Replacements in a nanobody against ribosomal protein bS16

The target was small ribosomal subunit protein bS16 from Candidatus Andersenbacteria.

Target sequence: MLRIRLQRRGKRGYATYRVVVADGHAPIKGRFIEDIGSYNPHTSTFSVDTEAVKNWMSKGVQPSDTVYNLLITNKIITGEKKALFTPKPKQAEPAPAK

Starting nanobody, numbered sequentially along the chain: QVQLVESGGGSVQAGGSLRLSCAASGKLSDYIWVGWFRQAPGKEREGVAALNKIDGARYYADSVKGRFTVSLDNAKNTVYLQMNSLKPEDTALYYCAATEEEDIPPLSPSSYDYWGQGTQVTVSA

The two are predicted to dock like this:
């Protein structure tokens, strides 16, 4: 199954990443279908081809949770970030039948 | 390669608090996930909390939600687990772990490559 995920580049001690569409089981430096952007944690720089992201997602390709959160942070998509702090408070509750 | 050393364990009574520390001897910047795990006698190792250093996501086991908080001090290269409202069921050997992999189940021990030796937490009734 294809995913939009990070693949590691850079050297030991200075990891950088490409944002790629690849099989979800591919190794972290493995093959990919399309390279659509980059993330450098050392400069906090996230850059993606916005149209490519939206096009792949419209075809049912899901981002990893990490990429999903980066897309929201950088206003590429809208939504609620995953797992940024164990929830609380506001929701009152009802034990969910979910 | 990173070495992880946990500290801060000890004995407390139920309802008490402890803060565990995990000091890293390498650059944590190479690792995407840092997690806390625990193993009680006769039980399998289980995930407690994990932090994604890229997006800031934090995951918690249901049994500790609202009571435990994982955090990172980049300046000290140290990961913390603040444990509040401790229960006897929290008694275990607690481990810090790290991995370079991004797209993983964050509370799965098999996803993590580097492990500390553990620090004991004992909660008496």
């Amino acid at each position: 199954m294809l995913r939009i995920r990070l693949q590691r580049r850079g050297k030991r001690g200075y990891a950088t990443y490409r944002v790629v569409v690849a099989d979800g089981h591919a190794p972290i430096k493995g093959r990919f279908i399309e390279d659509i952007g980059s993330y450098n944690p050392h400069t906090s720089t996230f850059s993606v081809d916005t149209e490519a992201v939206k096009n792949w997602m419209s075809k049912g390709v899901q981002p990893s949770d990490t990429v999903y959160n980066l897309l929201i942070t950088n206003k590429i998509i809208t939504g609620e970030k995953k797992a940024l702090f164990t929830p609380k408070p506001k929701q009152a509750e009802p034990a969910p039948a979910k | 390669q990173v070495q992880l050393v946990e500290s801060g364990g000890g004995s407390v009574q139920a309802g008490g608090s402890l803060r565990l520390s995990c000091a890293a001897s390498g650059k944590l910047s190479d690792y995407i996930w840092v997690g806390w795990f625990r193993q009680a006698p006769g039980k399998e190792r289980e995930g407690v909390a994990a932090l994604n250093k890229i997006d800031g996501a934090r995951y918690y086991a249901d049994s500790v939600k609202g009571r435990f908080t994982v955090s990172l001090d980049n300046a000290k290269n140290t990961v913390y687990l603040q444990m509040n409202s401790l229960k006897p069921e929290d008694t275990a050997l607690y481990y810090c772990a790290a991995t370079e992999e991004e797209d993983i189940p964050p509370l799965s021990p098999s996803s993590y490559d580097y492990w500390g030796q553990g620090t004991q937490v004992t909660v008496s009734a």

All structures and binding effects here were computed, and none was measured.

Trial 1. With the binder's isoleucine 32 changed to asparagine, predicted binding weakened. In CDR1, Ile32 had rested against the target's Tyr17, and Asn32 hydrogen-bonded to it instead. Nearby, the binder's Asp30 gained contacts, Ile54 traded target Leu70 for Leu6, and Asp55 lost its packing against target Asn69. The polar bond probably did not repay the lost hydrophobic contact, and the starting sequence remained the working design.

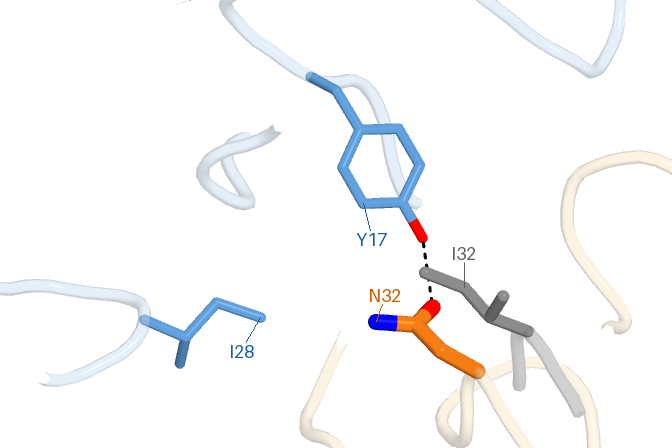
Isoleucine 32 to asparagine near Tyr17 and Ile28, with the old side chain gray, the new one orange and target residues blue. The close-ups each come from a single predicted structure, whose polar contacts are dashed; a bond that most other predictions lack is treated as absent in the text.

Trial 2. Changing isoleucine 54 to tryptophan was expected to weaken binding greatly. This CDR2 isoleucine had nestled among the target's Tyr17, Tyr39, Thr66 and Leu70. The variant could not be placed reliably on the target, perhaps because an indole was too bulky for that largely hydrophobic pocket. Ile54 stayed.

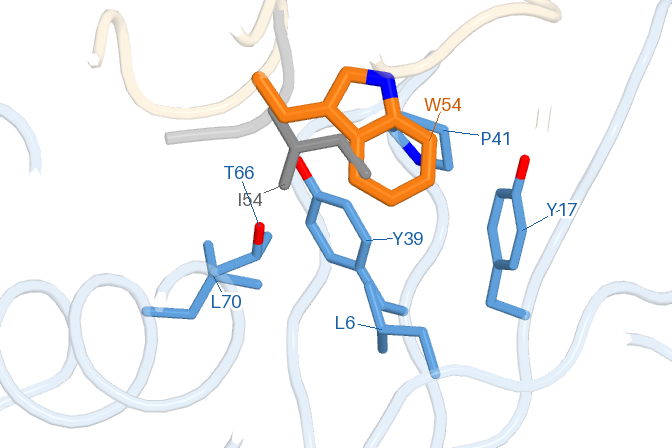
Isoleucine 54 to tryptophan among target Leu6, Tyr17, Tyr39, Pro41, Thr66 and Leu70.

Trial 3. As far as predicted binding went, isoleucine 32 to glutamate was very detrimental and was dropped. No dependable complex emerged, so there were no new contacts to read. A carboxylate is costly to strip of water, which may have made it a poor substitute for a hydrocarbon against the target's Tyr17.

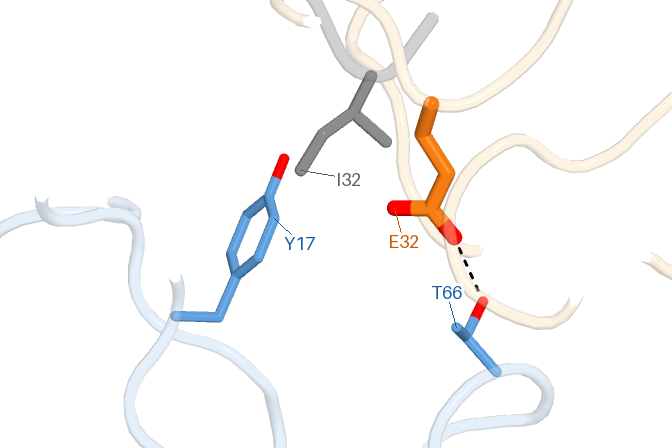
Isoleucine 32 to glutamate beside target Tyr17 and Thr66.

Trial 4. The computed outcome for glycine 56 to proline, compared with the working design, was a loss. Gly56 in CDR2 had only grazed the target's Leu84, and proline brushed Ala83 and Phe85 instead, while the binder's Asp55 lost contact with target Thr66. Proline's restricted backbone may have disturbed the loop, so glycine was kept.

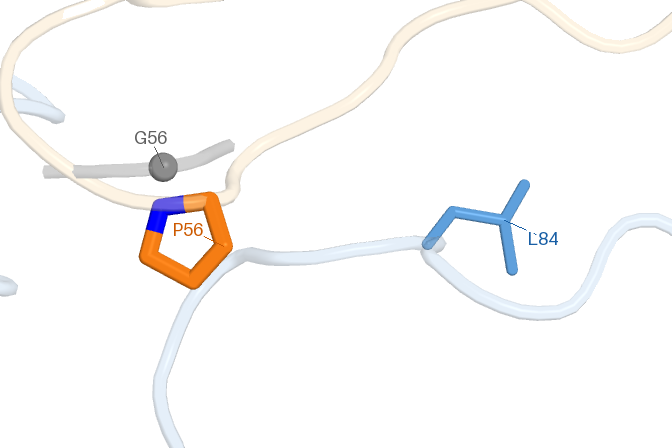
Glycine 56 to proline next to target Leu84.

Trial 5. The glutamate 100 to tryptophan form of the binder was predicted to grip the target less tightly. Glu100 in CDR3 had formed a salt bridge with the target's Arg8. Tryptophan lay against Arg8 and Ile28 instead, and the binder's Glu102 lost its packing against target Thr66. The charge pair seemed worth more than the added surface, and Glu100 stayed.

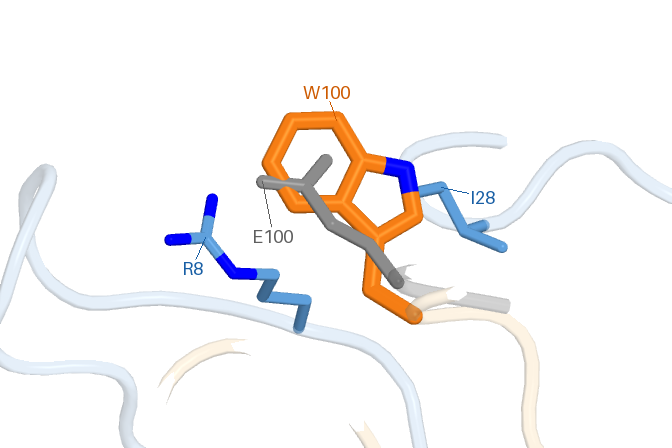
Glutamate 100 to tryptophan with target Arg8 and Ile28.

Trial 6. With isoleucine 32 changed to phenylalanine, modelled binding weakened sharply, and the replacement was discarded. The isoleucine had touched the target's Tyr17, but the variant found no convincing position. Since asparagine and glutamate had also lost, the site appeared to need both nonpolar character and a compact shape.

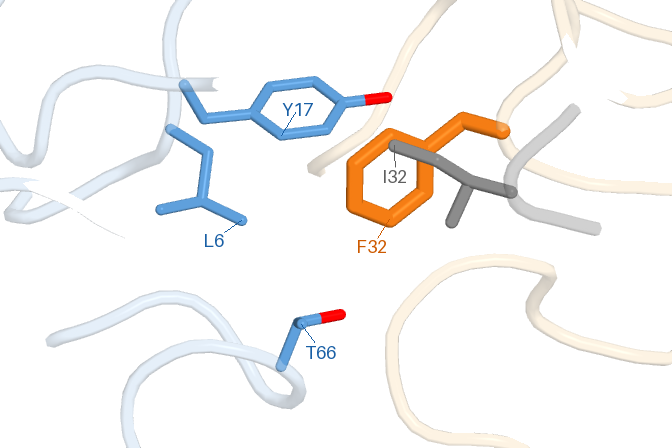
Isoleucine 32 to phenylalanine near target Leu6, Tyr17 and Thr66.

Trial 7. Changing aspartate 55 to asparagine was expected to weaken binding severely. Asp55 in CDR2 had sat against Thr66 and Asn69 on a target helix, hydrogen-bonding to Asn69, and the variant gave no trustworthy complex. Asparagine is almost the same size, so the negative charge may have mattered, although Asp55 had no salt bridge to explain this. Aspartate was retained.

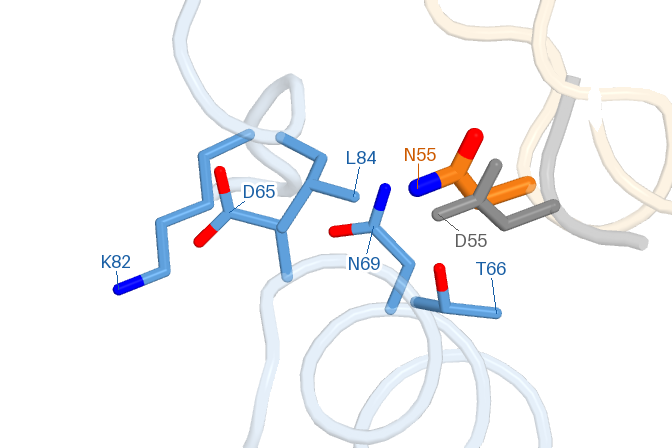
Aspartate 55 to asparagine with target Asp65, Thr66, Asn69, Lys82 and Leu84.

Trial 8. For predicted binding, aspartate 103 to arginine was highly detrimental. Asp103 in CDR3 had made a salt bridge with the target's Arg3 and touched Ser64. The variant could not be positioned with confidence, plausibly because the replacement removed that attraction and brought two positive charges together. The working design was unchanged.

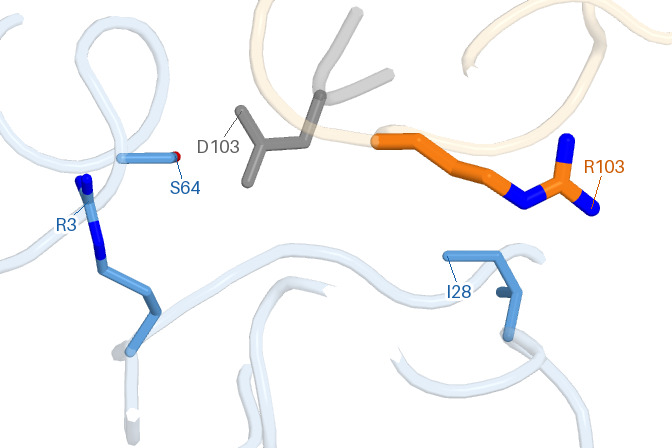
Aspartate 103 to arginine near target Arg3, Ile28 and Ser64.

Trial 9. The predicted outcome for glutamate 102 to histidine, set against the working design, was a gain. Glu102 in CDR3 had touched the target's Leu6 and Thr66 and hydrogen-bonded to Ser64, Thr66 and the Leu6 backbone. Histidine gave up only the Thr66 hydrogen bond and added contact with Arg5, while the binder's Ser29 gained a bond to the backbone of target Gly13. The ring probably filled the site better while still satisfying polar partners. His102 joined the working design.

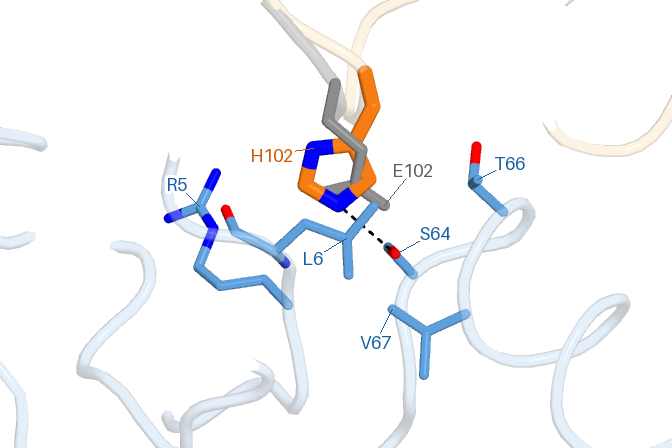
Glutamate 102 to histidine among target Arg5, Leu6, Ser64, Thr66 and Val67.

Trial 10. The aspartate 30 to alanine form was predicted to hold the target far less tightly and was set aside. Asp30 in CDR1 had touched the target's Arg8, Arg12 and Gly13, with a salt bridge to Arg8 and a hydrogen bond to the Gly13 backbone. A methyl group can make neither bond, which likely explains why no reliable complex appeared.

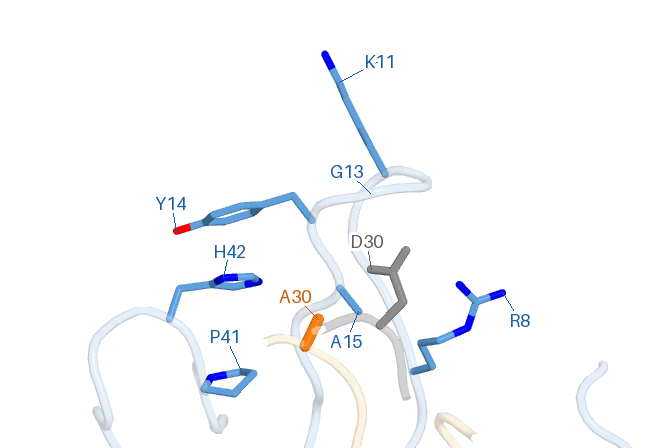
Aspartate 30 to alanine with target residues including Arg8, Lys11, Gly13 and Tyr14.

Trial 11. With asparagine 52 changed to tyrosine, predicted binding fell steeply. Asn52 in CDR2 had hydrogen-bonded to the target's Thr66, and the variant had no well-defined placement. Tyrosine can also hydrogen-bond, but its hydroxyl reaches much farther out, and its ring may have crowded the helix. Asn52 stayed.

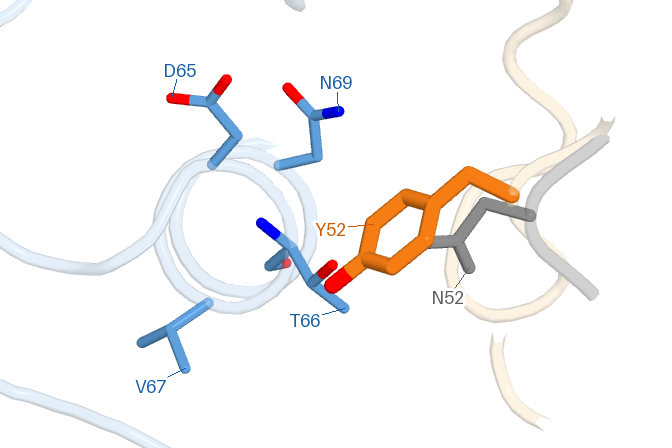
Asparagine 52 to tyrosine, overlaid on the earlier design's pose, with target Asp65, Thr66, Val67 and Asn69.

Trial 12. Changing isoleucine 54 to leucine was expected to improve binding. Leucine kept the contacts with the target's Tyr17, Tyr39 and Thr66, exchanged Leu70 for Pro41, and added a hydrogen bond from its own backbone to Tyr39. Unlike tryptophan, it added no bulk, and moving the branch point outward apparently seated it better. Leu54 was carried forward alongside His102.

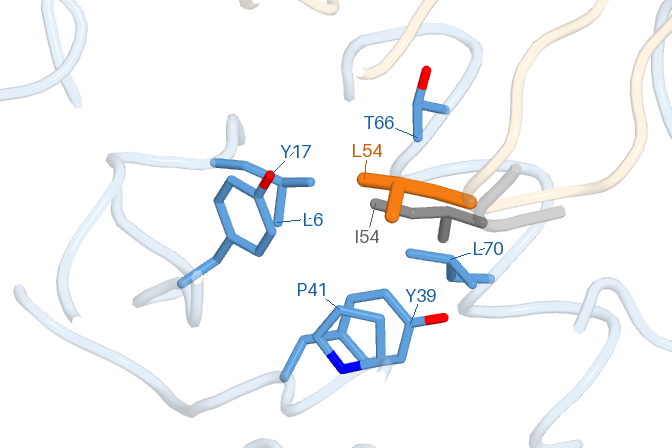
Isoleucine 54 to leucine among target Leu6, Tyr17, Tyr39, Pro41, Thr66 and Leu70.

Trial 13. In terms of computed binding, histidine 102 back to glutamate was detrimental. Glutamate recovered the hydrogen bond to the target's Thr66 but lost contact with Arg5, and it formed no salt bridge there. The preference for histidine therefore held with Leu54 present, and His102 remained.

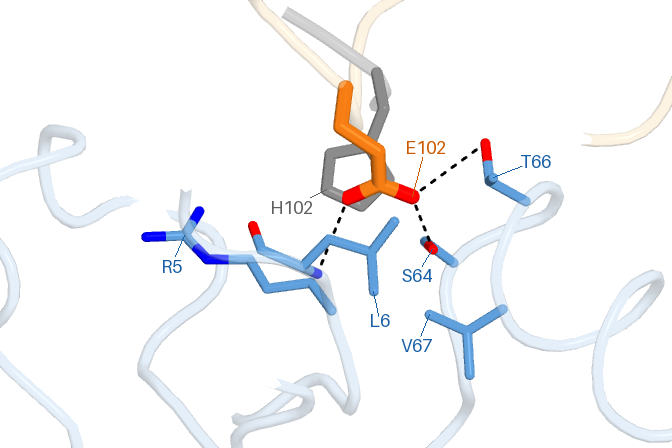
Histidine 102 to glutamate with target Arg5, Leu6, Ser64, Thr66 and Val67.

Trial 14. The modelled outcome for aspartate 103 to threonine, relative to the working design, was a large loss. No credible complex was found. Threonine is small and neutral, so bulk and repulsion could hardly be blamed. What it shared with arginine was the inability to form a salt bridge with the target's Arg3, the likely reason both lost. Asp103 was kept.

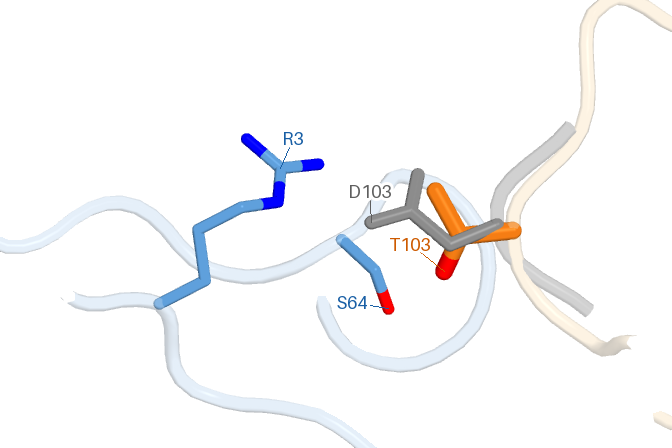
Aspartate 103 to threonine, overlaid on the earlier design's pose, with target Arg3 and Ser64.

Trial 15. The aspartate 30 to phenylalanine form was predicted to grip much less tightly and was not adopted. The ring lay against the target's Arg12, Gly13 and Tyr14, but the Arg8 salt bridge and the Gly13 hydrogen bond were gone. Together with the alanine result, this suggested that the carboxylate mattered more than filling space.

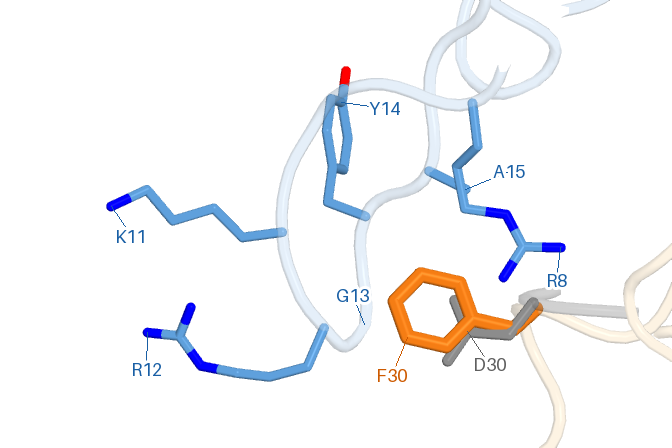
Aspartate 30 to phenylalanine with target Arg8, Lys11, Arg12, Gly13, Tyr14 and Ala15.

Trial 16. With aspartate 55 changed to proline, predicted binding weakened greatly, and the variant could not be located reliably on the target. Proline's side chain cannot hydrogen-bond to the target's Asn69, and it may have strained CDR2. Like asparagine, it also removed the negative charge. Asp55 stayed.

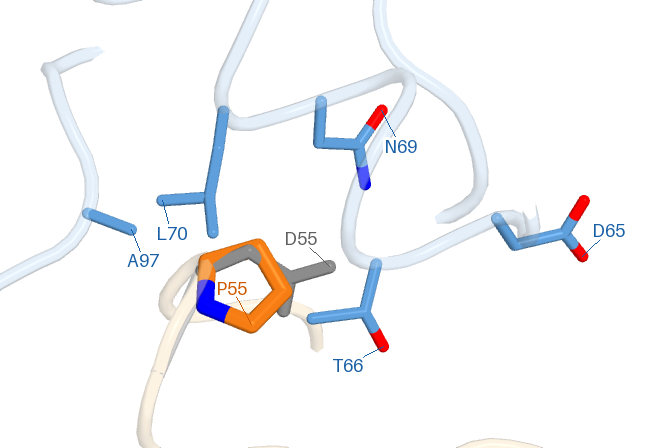
Aspartate 55 to proline, overlaid on the earlier design's pose, with target residues including Asp65, Thr66, Asn69 and Leu70.

The best design carried two replacements, isoleucine 54 to leucine and glutamate 102 to histidine. It was predicted to bind better than the starting nanobody, with moderate confidence in the modelled interface.

Final sequence: QVQLVESGGGSVQAGGSLRLSCAASGKLSDYIWVGWFRQAPGKEREGVAALNKLDGARYYADSVKGRFTVSLDNAKNTVYLQMNSLKPEDTALYYCAATEEHDIPPLSPSSYDYWGQGTQVTVSA

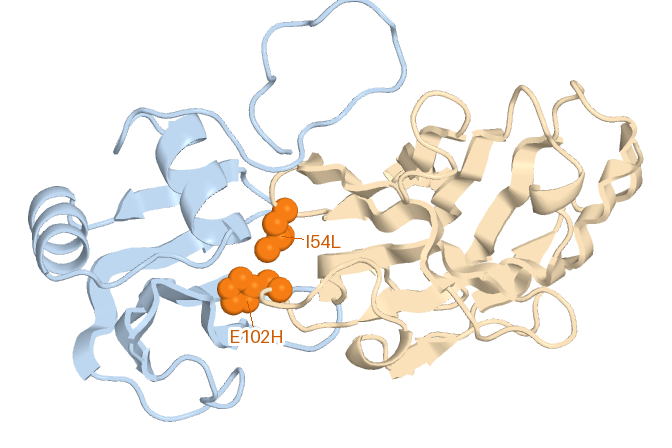
The final complex, with the target pale blue, the binder pale orange and the side chains that differ from the start as orange spheres.

For this target, the predictions favored acidic binder residues facing its arginines: Asp30 and Glu100 at Arg8, and Asp103 at Arg3. They also favored medium-sized aliphatic side chains against its tyrosines, with Ile32 at Tyr17 and Leu54 among Tyr17, Tyr39, Pro41 and Thr66. At binder position 102, which had no salt bridge to lose, histidine was preferred, touching target Arg5 and hydrogen-bonding to Leu6 and Ser64. Against the target's helix, the short polar Asn52 and Asp55 were best left bonded to Thr66 and Asn69.

The predictions disfavored removing the negative charge at binder positions 30, 55, 100 or 103, large aromatics at 32, 52 or 54, polar side chains at 32, and proline at 55 or 56.